Engineer: The target is a GNAT-family acetyltransferase from Marinobacter, one of the enzymes that move an acetyl group from acetyl-CoA onto a substrate. The binder is a nanobody.
Target sequence: MSVATKELCLVPVQPDKAGLLKELFVEMAKTIELRHPVSAKESDIRENFLSGEPGLAWFINFDGEIVGYVTGYTGINSSRAQPILFIDDIYLKESARRRGLGEKVIDELKTIAKGLACRELRWQALKTNVGAQRFYQKIRADKSDAAIDYAISL
Starting nanobody sequence: QVQLVESGGGLVQPGGSLRLSCAASGFTLREGPVGWYRQAPGKQRELVARFSGLGSPLYADSVKGRFTISGDNAKNTVYLQMNSLKPEDTAVYYCNALVFPDPTSGYLENYWGQGTQVTVSS

Structure prediction before any mutation:
């Protein structure tokens, strides 16, 4: 029987676990009451997150249990010509929240970003997610609201 | 079947060096965090060094600058180079991997080697 480490780890999602990752996407969507269903197919997840480009994905493991996931990608800060690690989702299961695990996830991501030679770890929070925003303030993440996002569907 | 086999432990004087090896089988090093933990008598097993999510090294504060973790994907082997050893580094050192047991499993499991003794004594 294995000995638990009681350590939080980010575990890279392998292609044969695309289905498990999709289940967590669906779980997150239900938790935040997303109005549109998760449209990601397992094959798209495998191709776009689990082949190393364009996206990255990790399971969050704590105490022998998968308690959530992280997705992201590398980008560039043009004015500094420096790589950044952008986090698209951080999801912790409801049972795993309010246990100090969020800060441990951020600490793991800092280590990953440094290993990728990134100079910055970036993410966004929904304007309606006041709880997440308060957490980011507590860990002293810098907030910026200088830009408006635009998109065109293709 | 996942297996981990450590080697390279021994008796060394303070300030000395040792290199630990962990030969892995049943998974590839990229599939999950692999690293080293240690346990001194009467103490809990503690992290020494491991790879983070994309193979970036992470170290306990007590060993930073003295220990170096590395991997050889071709040999499926993880190493721990231990320099400037101190008496407080005396412990059994365990290789650990956190991986799925098989392709159909929905759970990650911790796998441990049998351990290798490191003794730092004058």
């Amino acid at each position: 029987m294995s000995v638990a480490t009681k350590e939080l780890c980010l575990v890279p999602v392998q292609p044969d676990k695309a289905g498990l990752l999709k289940e967590l996407f669906v779980e997150m969507a239900k938790t935040i009451e997303l109005r549109h269903p998760v449209s990601a197919k397992e094959s798209d997840i495998r191709e776009n997150f689990l082949s190393g480009e364009p996206g990255l994905a990790w399971f969050i493991n704590f105490d022998g249990e998968i308690v959530g996931y992280v997705t992201g990608y590398t980008g560039i800060n043009s004015s500094r010509a420096q790589p950044i690690l952008f986090i698209d989702d951080i999801y912790l299961k409801e049972s795993a929240r309010r246990r100090g695990l969020g800060e441990k996830v951020i600490d793991e991501l800092k280590t990953i970003a440094k290993g990728l030679a990134c100079r910055e770890l970036r993410w966004q929070a929904l304007k309606t997610n006041v709880g997440a925003q308060r957490f980011y303030q507590k860990i002293r993440a810098d907030k910026s609201d200088a830009a408006i996002d635009y998109a065109i569907s293709l | 079947q996942v297996q981990l086999v450590e080697s390279g432990g021994g008796l060394v004087q303070p300030g000395g060096s040792l290199r630990l090896s962990c030969a892995a089988s049943g998974f590839t090093l990229r599939e999950g965090p692999v690293g080293w933990y240690r346990q001194a008598p009467g103490k809990q097993r503690e992290l020494v060094a491991r790879f983070s999510g994309l193979g970036s090294p992470l170290y306990a504060d007590s060993v930073k600058g003295r220990f170096t973790i590395s991997g050889d994907n071709a040999k499926n082997t993880v190493y721990l180079q231990m320099n400037s050893l101190k008496p407080e580094d005396t412990a059994v050192y365990y290789c650990n991997a956190l991986v799925f047991p098989d392709p159909t499993s929905g759970y990650l499991e911790n796998y441990w080697g049998q351990g290798t003794q490191v003794t730092v004594s004058s």
Residues are numbered sequentially along each chain as shown. Where does the nanobody sit?

Analyst: In the starting model it covers a largely nonpolar strand surface with charged residues around it. From CDR3, L98 and L108 lie against the target's V11 and N61, while F100 sits among the target's K17, L20, F59 and I66. From CDR2, L54 meets the target's L56, W58 and L116, and R50 forms salt bridges with the target's E7 and E108. P33 in CDR1 touches the target's V11. Structures and effects alike are computed, not measured: each effect is read from a structure prediction model's score for the interface.

Engineer: Take the starting design as the template. The first candidate joins E31->L in CDR1 with G106->F in CDR3. Is it better, worse, or the same as the template for binding the target?

Analyst: Much worse, by prediction. In the template, E31 rests on the target's Q14, and G106 only grazes the target's L20 and I66. The candidate has no reliable predicted placement, so its new contacts can't be read. E31->L does swap a charged side chain for a nonpolar one beside polar Q14, a possible mismatch, but the pair can't be separated. The template stays.

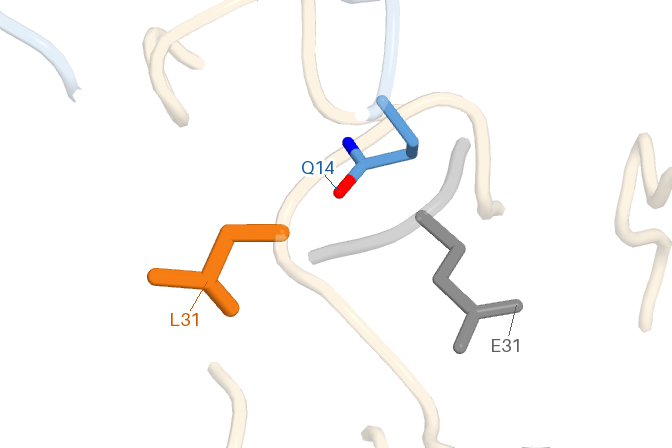
E31->L near the target's Q14, laid onto the earlier design's pose, with the old side chain gray, the new one orange and the target's residue blue. Throughout, dashed lines are the polar contacts of just the one model drawn; the text follows the consensus of the predictions, so the two can differ.

Engineer: Next, two CDR3 substitutions: L98->I + F100->E. Do they impair binding to the target?

Analyst: Yes, binding is predicted to be severely impaired. L98 packs against the target's C9, V11 and N61, and F100 fills a spot beside K17, L20, F59 and I66. Again the model settles on no dependable pose. A likely reason is that E100 brings charge to a mostly nonpolar spot, although K17 is nearby and L98->I may contribute. The template is unchanged.

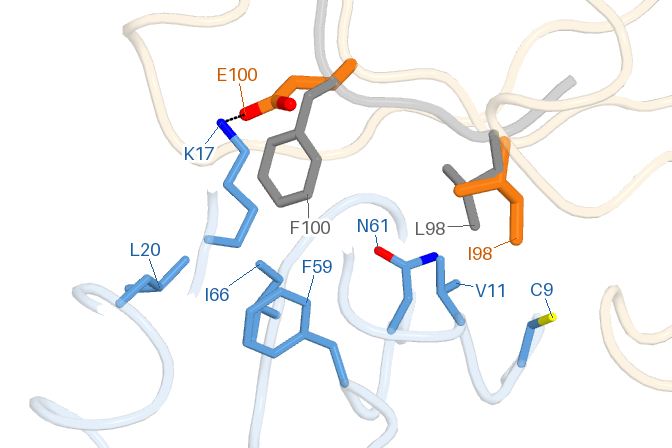
L98->I and F100->E, with the target's C9, V11, K17, L20, F59, N61 and I66.

Engineer: Now P33->D in CDR1 with G53->D in CDR2. Does this candidate gain or lose affinity compared with the template?

Analyst: It is predicted to lose affinity. P33 sits on the target's V11, while G53 makes only slight contact with L10, P12, W58 and I112. The substituted complex can't be placed with confidence. Both positions face mainly nonpolar target residues, so two added negative charges probably suit them poorly; the share owed to each is unknown. The template stays.

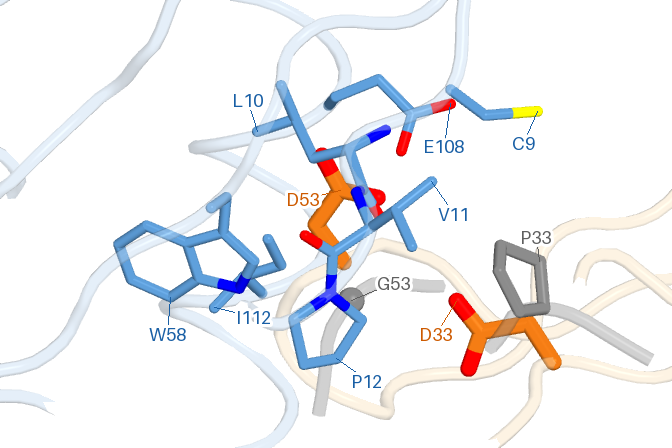
P33->D and G53->D, laid onto the earlier design's pose, with the target's C9, L10, V11, P12, W58, E108 and I112.

Engineer: A single substitution in CDR3: L108->N. Does the binder now bind the target more or less avidly?

Analyst: Far less avidly, the model suggests. L108 packs against the target's V11, N61 and I66, and no trustworthy pose remains with N108. This candidate isolates the position. Asparagine is close to leucine in size but polar, so the probable cost is lost nonpolar packing against V11 and I66. The template is kept.

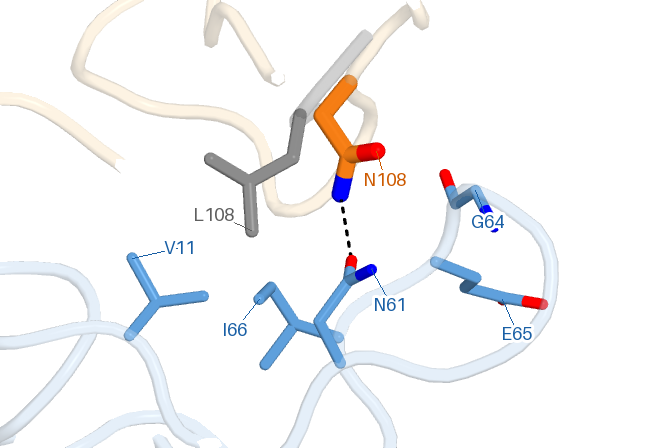
L108->N, with the target's V11, N61, G64, E65 and I66.

Engineer: Back to CDR2, with G53->T alone. Is the effect on binding increased, decreased, or unchanged?

Analyst: Decreased, and strongly, in the predictions. G53 has no side chain and lies lightly against the target's L10, P12, W58 and I112. With T53 the modelled complex loses its dependable placement. The simplest inference is crowding: even a modest side chain may be too much here. The template carries on unchanged.

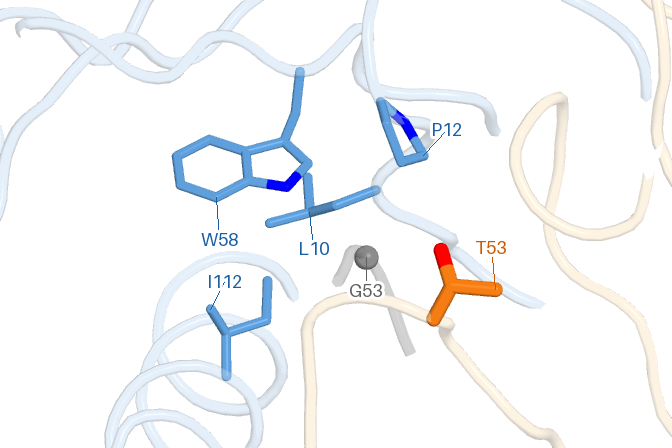
G53->T, laid onto the earlier design's pose, with the target's L10, P12, W58 and I112.

Engineer: Three substitutions together: S52->A in CDR2, plus G106->Y and Y107->R in CDR3. Better, worse, or the same as the template?

Analyst: Better, according to the model. S52 only brushed the target's E108, T111 and I112; A52 now packs on T111, as does the neighboring S56. Y106 packs on L20, where G106 offered very little. Residue 107 has no steady target contact before or after. The added contact surface may help, but no single substitution can claim the gain. This candidate becomes the template.

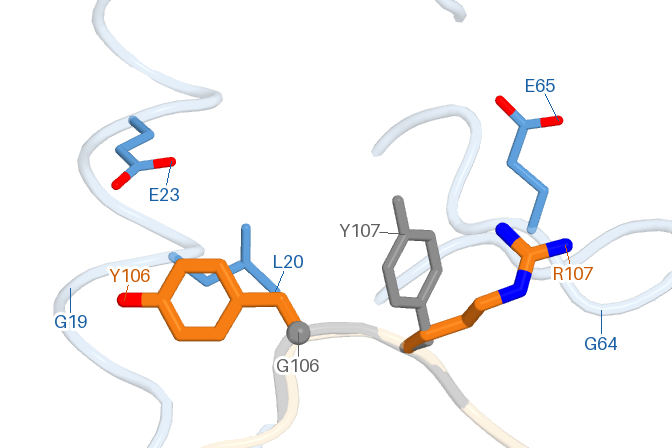
G106->Y and Y107->R, with the target's G19, L20, E23, G64 and E65.

Engineer: On that template, P33->F in CDR1 joins L108->I in CDR3. Do they impair binding?

Analyst: Yes, the prediction is a severe loss. Both positions touch the target's V11, and L108 also reaches N61 and I66. No confident arrangement emerges, so the contacts don't explain the result. Both new side chains are nonpolar, so polarity is not the issue; the much larger F33 may not fit, but L108->I could also matter. The template stays.

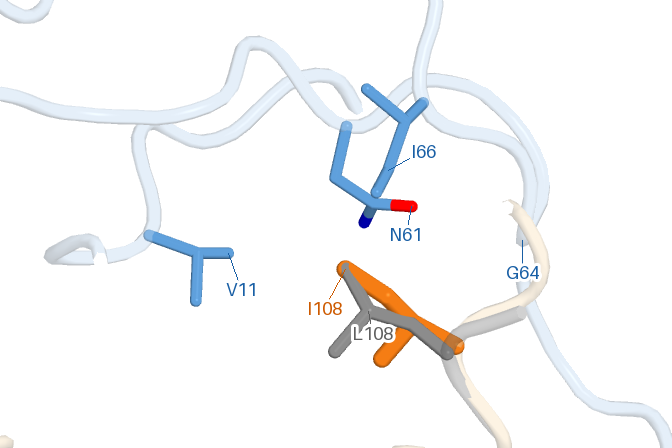
L108->I, with the target's V11, N61, G64 and I66.

Engineer: L58->R in CDR2 with T104->D in CDR3. Does the candidate gain or lose affinity?

Analyst: It gains affinity, by prediction. L58 only packed on the target's T111. R58 keeps that contact, hydrogen-bonds to T111 and to the backbone of D107, and forms salt bridges with D107 and E108. A positive side chain beside two acids is a plausible source of the gain. Residue 104 has no steady contact either way, though its share is untested. Both substitutions enter the template.

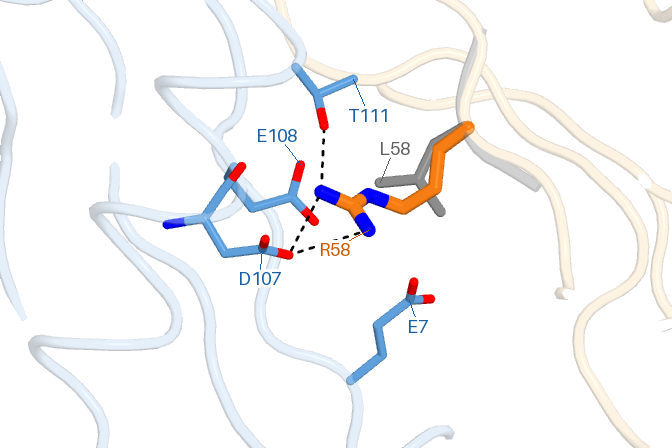
L58->R, with the target's E7, D107, E108 and T111.

Engineer: Now S56->V in CDR2 with N96->R in CDR3. More or less avid binding?

Analyst: More avid, it is predicted. S56 packed on the target's T111 and hydrogen-bonded to the backbone of I112. V56 gives up that bond but packs on T111, I112, G115 and L116. N96 had no steady contact, whereas R96 hydrogen-bonds to the backbone of A4. Some framework contacts near the target's V3 and T5 disappear. Nonpolar V56 seems suited to I112 and L116, but the two effects aren't separated. This is the new template.

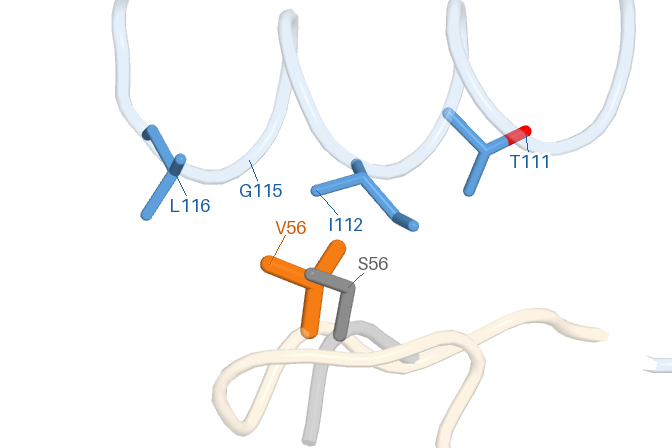
S56->V, with the target's T111, I112, G115 and L116.

Engineer: One small substitution in CDR2: P57->A. How would you classify its effect on binding?

Analyst: Decreased, in the model's estimate. The contacts don't explain why. Both P57 and A57 merely skim the target's T111. Elsewhere, F100 regains contact with L20 while Y37, a framework residue, loses A4. Proline is more rigid than alanine, so loop shape could be involved, but that is only a guess. The template keeps P57.

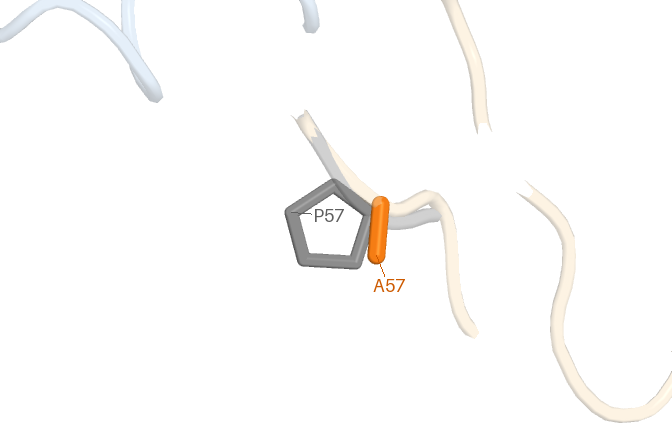
P57->A, with no target residue close enough to be drawn.

Engineer: Two larger aromatics: L54->Y in CDR2 and L98->F in CDR3. Better, worse, or the same?

Analyst: Worse, by prediction. L54 packs on the target's L56, W58, I112 and L116; Y54 gives up I112 and L116, gaining P12 and a hydrogen bond to the backbone of the target's A57. L98 touches C9, V11 and N61, but F98 keeps only C9 and turns to D63 and G64. L108 also loses V11. The bulkier rings probably fit the nonpolar surface less well, though neither is tested alone. The template stands.

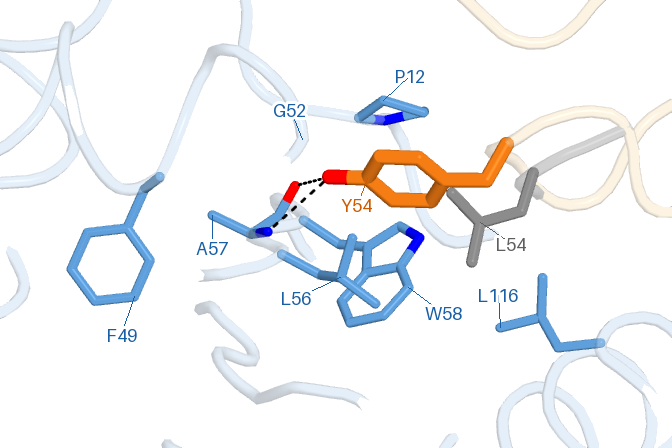
L54->Y, with the target's P12, F49, G52, L56, A57, W58 and L116.

Engineer: L108->F on its own, then. Does it impair binding?

Analyst: Yes, and badly, the predictions say. F108 keeps L108's contacts with the target's V11, N61 and I66 and even adds F59. Yet neighboring L98 loses both C9 and V11. The ring's extra size may disturb the packing around it, so more contact at one position doesn't guarantee a better interface. L108 remains in the template.

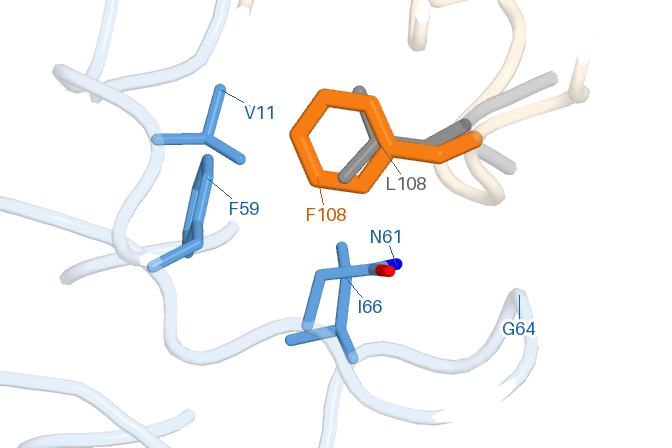
L108->F, with the target's V11, F59, N61, G64 and I66.

Engineer: Three substitutions: E31->V in CDR1, R58->D in CDR2 and Y106->I in CDR3. Is affinity gained or lost?

Analyst: Lost, and heavily, by prediction. D58 still packs on the target's T111 but loses every hydrogen bond and salt bridge R58 made there and with D107 and E108. V31 leaves Q14 and just grazes P12, while I106 still packs on L20. R50 also loses its contacts with E7. Placing an acid beside two target acids is the likeliest problem, but the trio can't be divided. The template is unchanged.

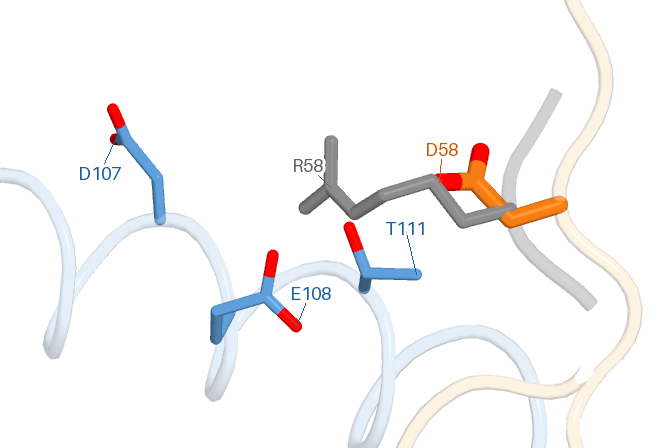
R58->D, with the target's D107, E108 and T111.

Engineer: F100->R and S105->T, both in CDR3. Does the binder hold the target more or less avidly?

Analyst: Much less avidly, the model indicates. F100 packs on the target's K17, F59 and I66, and S105 makes a backbone hydrogen bond to K17. The new complex has no dependable pose. R100 puts a positive charge near K17 and nonpolar neighbors, a probable mismatch, though S105->T may add to the loss. The template stays.

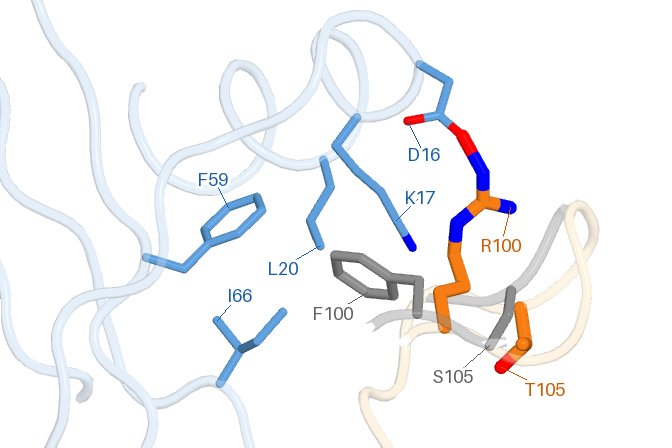
F100->R and S105->T, with the target's D16, K17, L20, F59 and I66.

Engineer: P33->V in CDR1, alone. Increased, decreased, or unchanged binding?

Analyst: Increased, by prediction. P33 packed only on the target's V11; V33 packs on both V11 and C9. A52 also gains contact with E108. A compact nonpolar side chain appears to suit this spot. V33 joins the template.

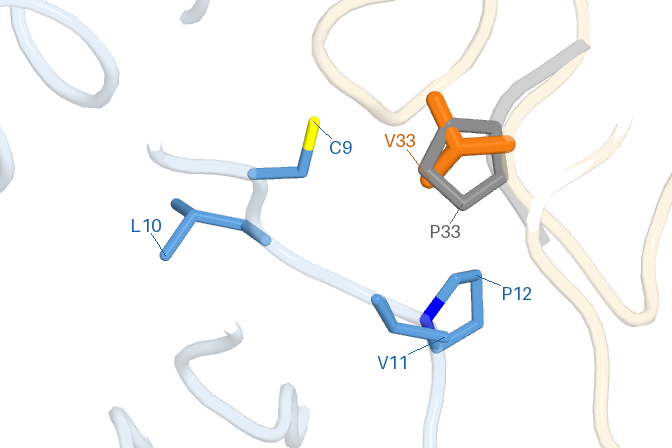
P33->V, with the target's C9, L10, V11 and P12.

Engineer: And R96->N with Y106->L, both in CDR3? Better, worse, or the same as the template?

Analyst: About the same, as modelled. In the current template R96 forms a salt bridge with the target's E7; N96 has no steady contact. L106 only lightly touches L20 and I66, where Y106 packed on L20. R50 and Y37 also lose contacts with E7, though Y37 gains T5. Contacts fall without a clear predicted cost, so these may be peripheral, or the two effects may offset each other. The template is kept.

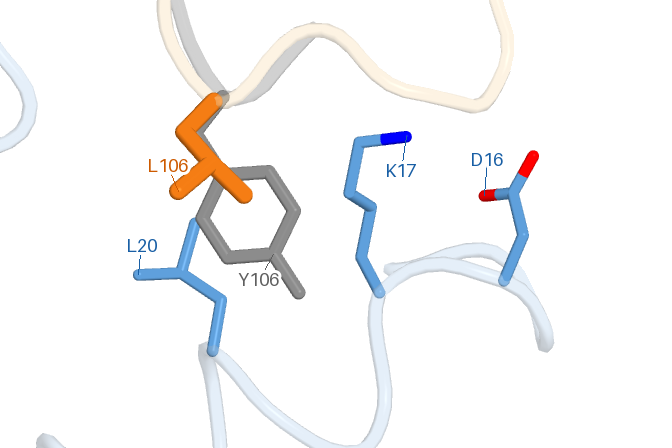
Y106->L, with the target's D16, K17 and L20.

Engineer: Which design finishes as the best?

Analyst: The template carrying V33, predicted to be far better than the start. It combines P33->V, S52->A, S56->V, L58->R, N96->R, T104->D, G106->Y and Y107->R. Whether it truly binds is unknown.
Final nanobody sequence: QVQLVESGGGLVQPGGSLRLSCAASGFTLREGVVGWYRQAPGKQRELVARFAGLGVPRYADSVKGRFTISGDNAKNTVYLQMNSLKPEDTAVYYCRALVFPDPDSYRLENYWGQGTQVTVSS

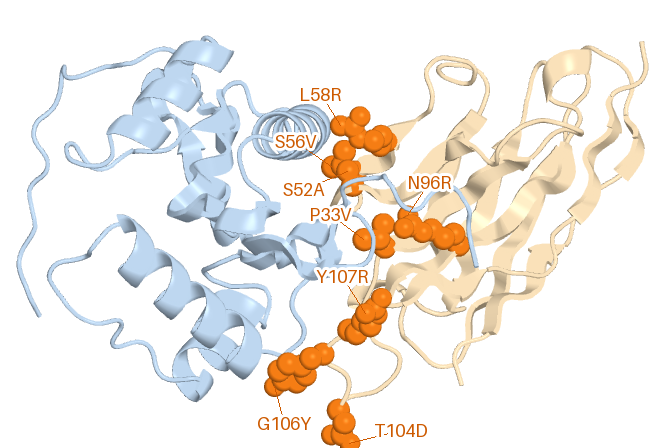
The whole final complex, with the target pale blue, the binder pale orange and the side chains that differ from the start as orange spheres.

Engineer: So what does this target want from a binder?

Analyst: The predictions favor a compact nonpolar core ringed by well-placed charge. L108 is the clearest anchor: polar N108 and bulky F108 each fail alone against the target's V11, N61 and I66. V33 suits C9 and V11. L54, L98 and F100 also line the nonpolar surface, and replacements there do poorly, though always in combination. For F100, avoiding charge is the sensible reading.

At the helix bearing D107 and E108, a positive side chain at 58 is favored and an acid looks unwise, though both tests included other substitutions. R50 complements E7 and E108 but was never varied. Nonpolar V56 fits beside I112 and L116, again without isolated proof. G53 should stay bare, since T53 alone is predicted to be very harmful. P57 is also best kept, for reasons the contacts don't show. R96 and Y106 look more negotiable. Above all, avoid polar groups or excess bulk in the nonpolar center, and negative charge facing the target's acids.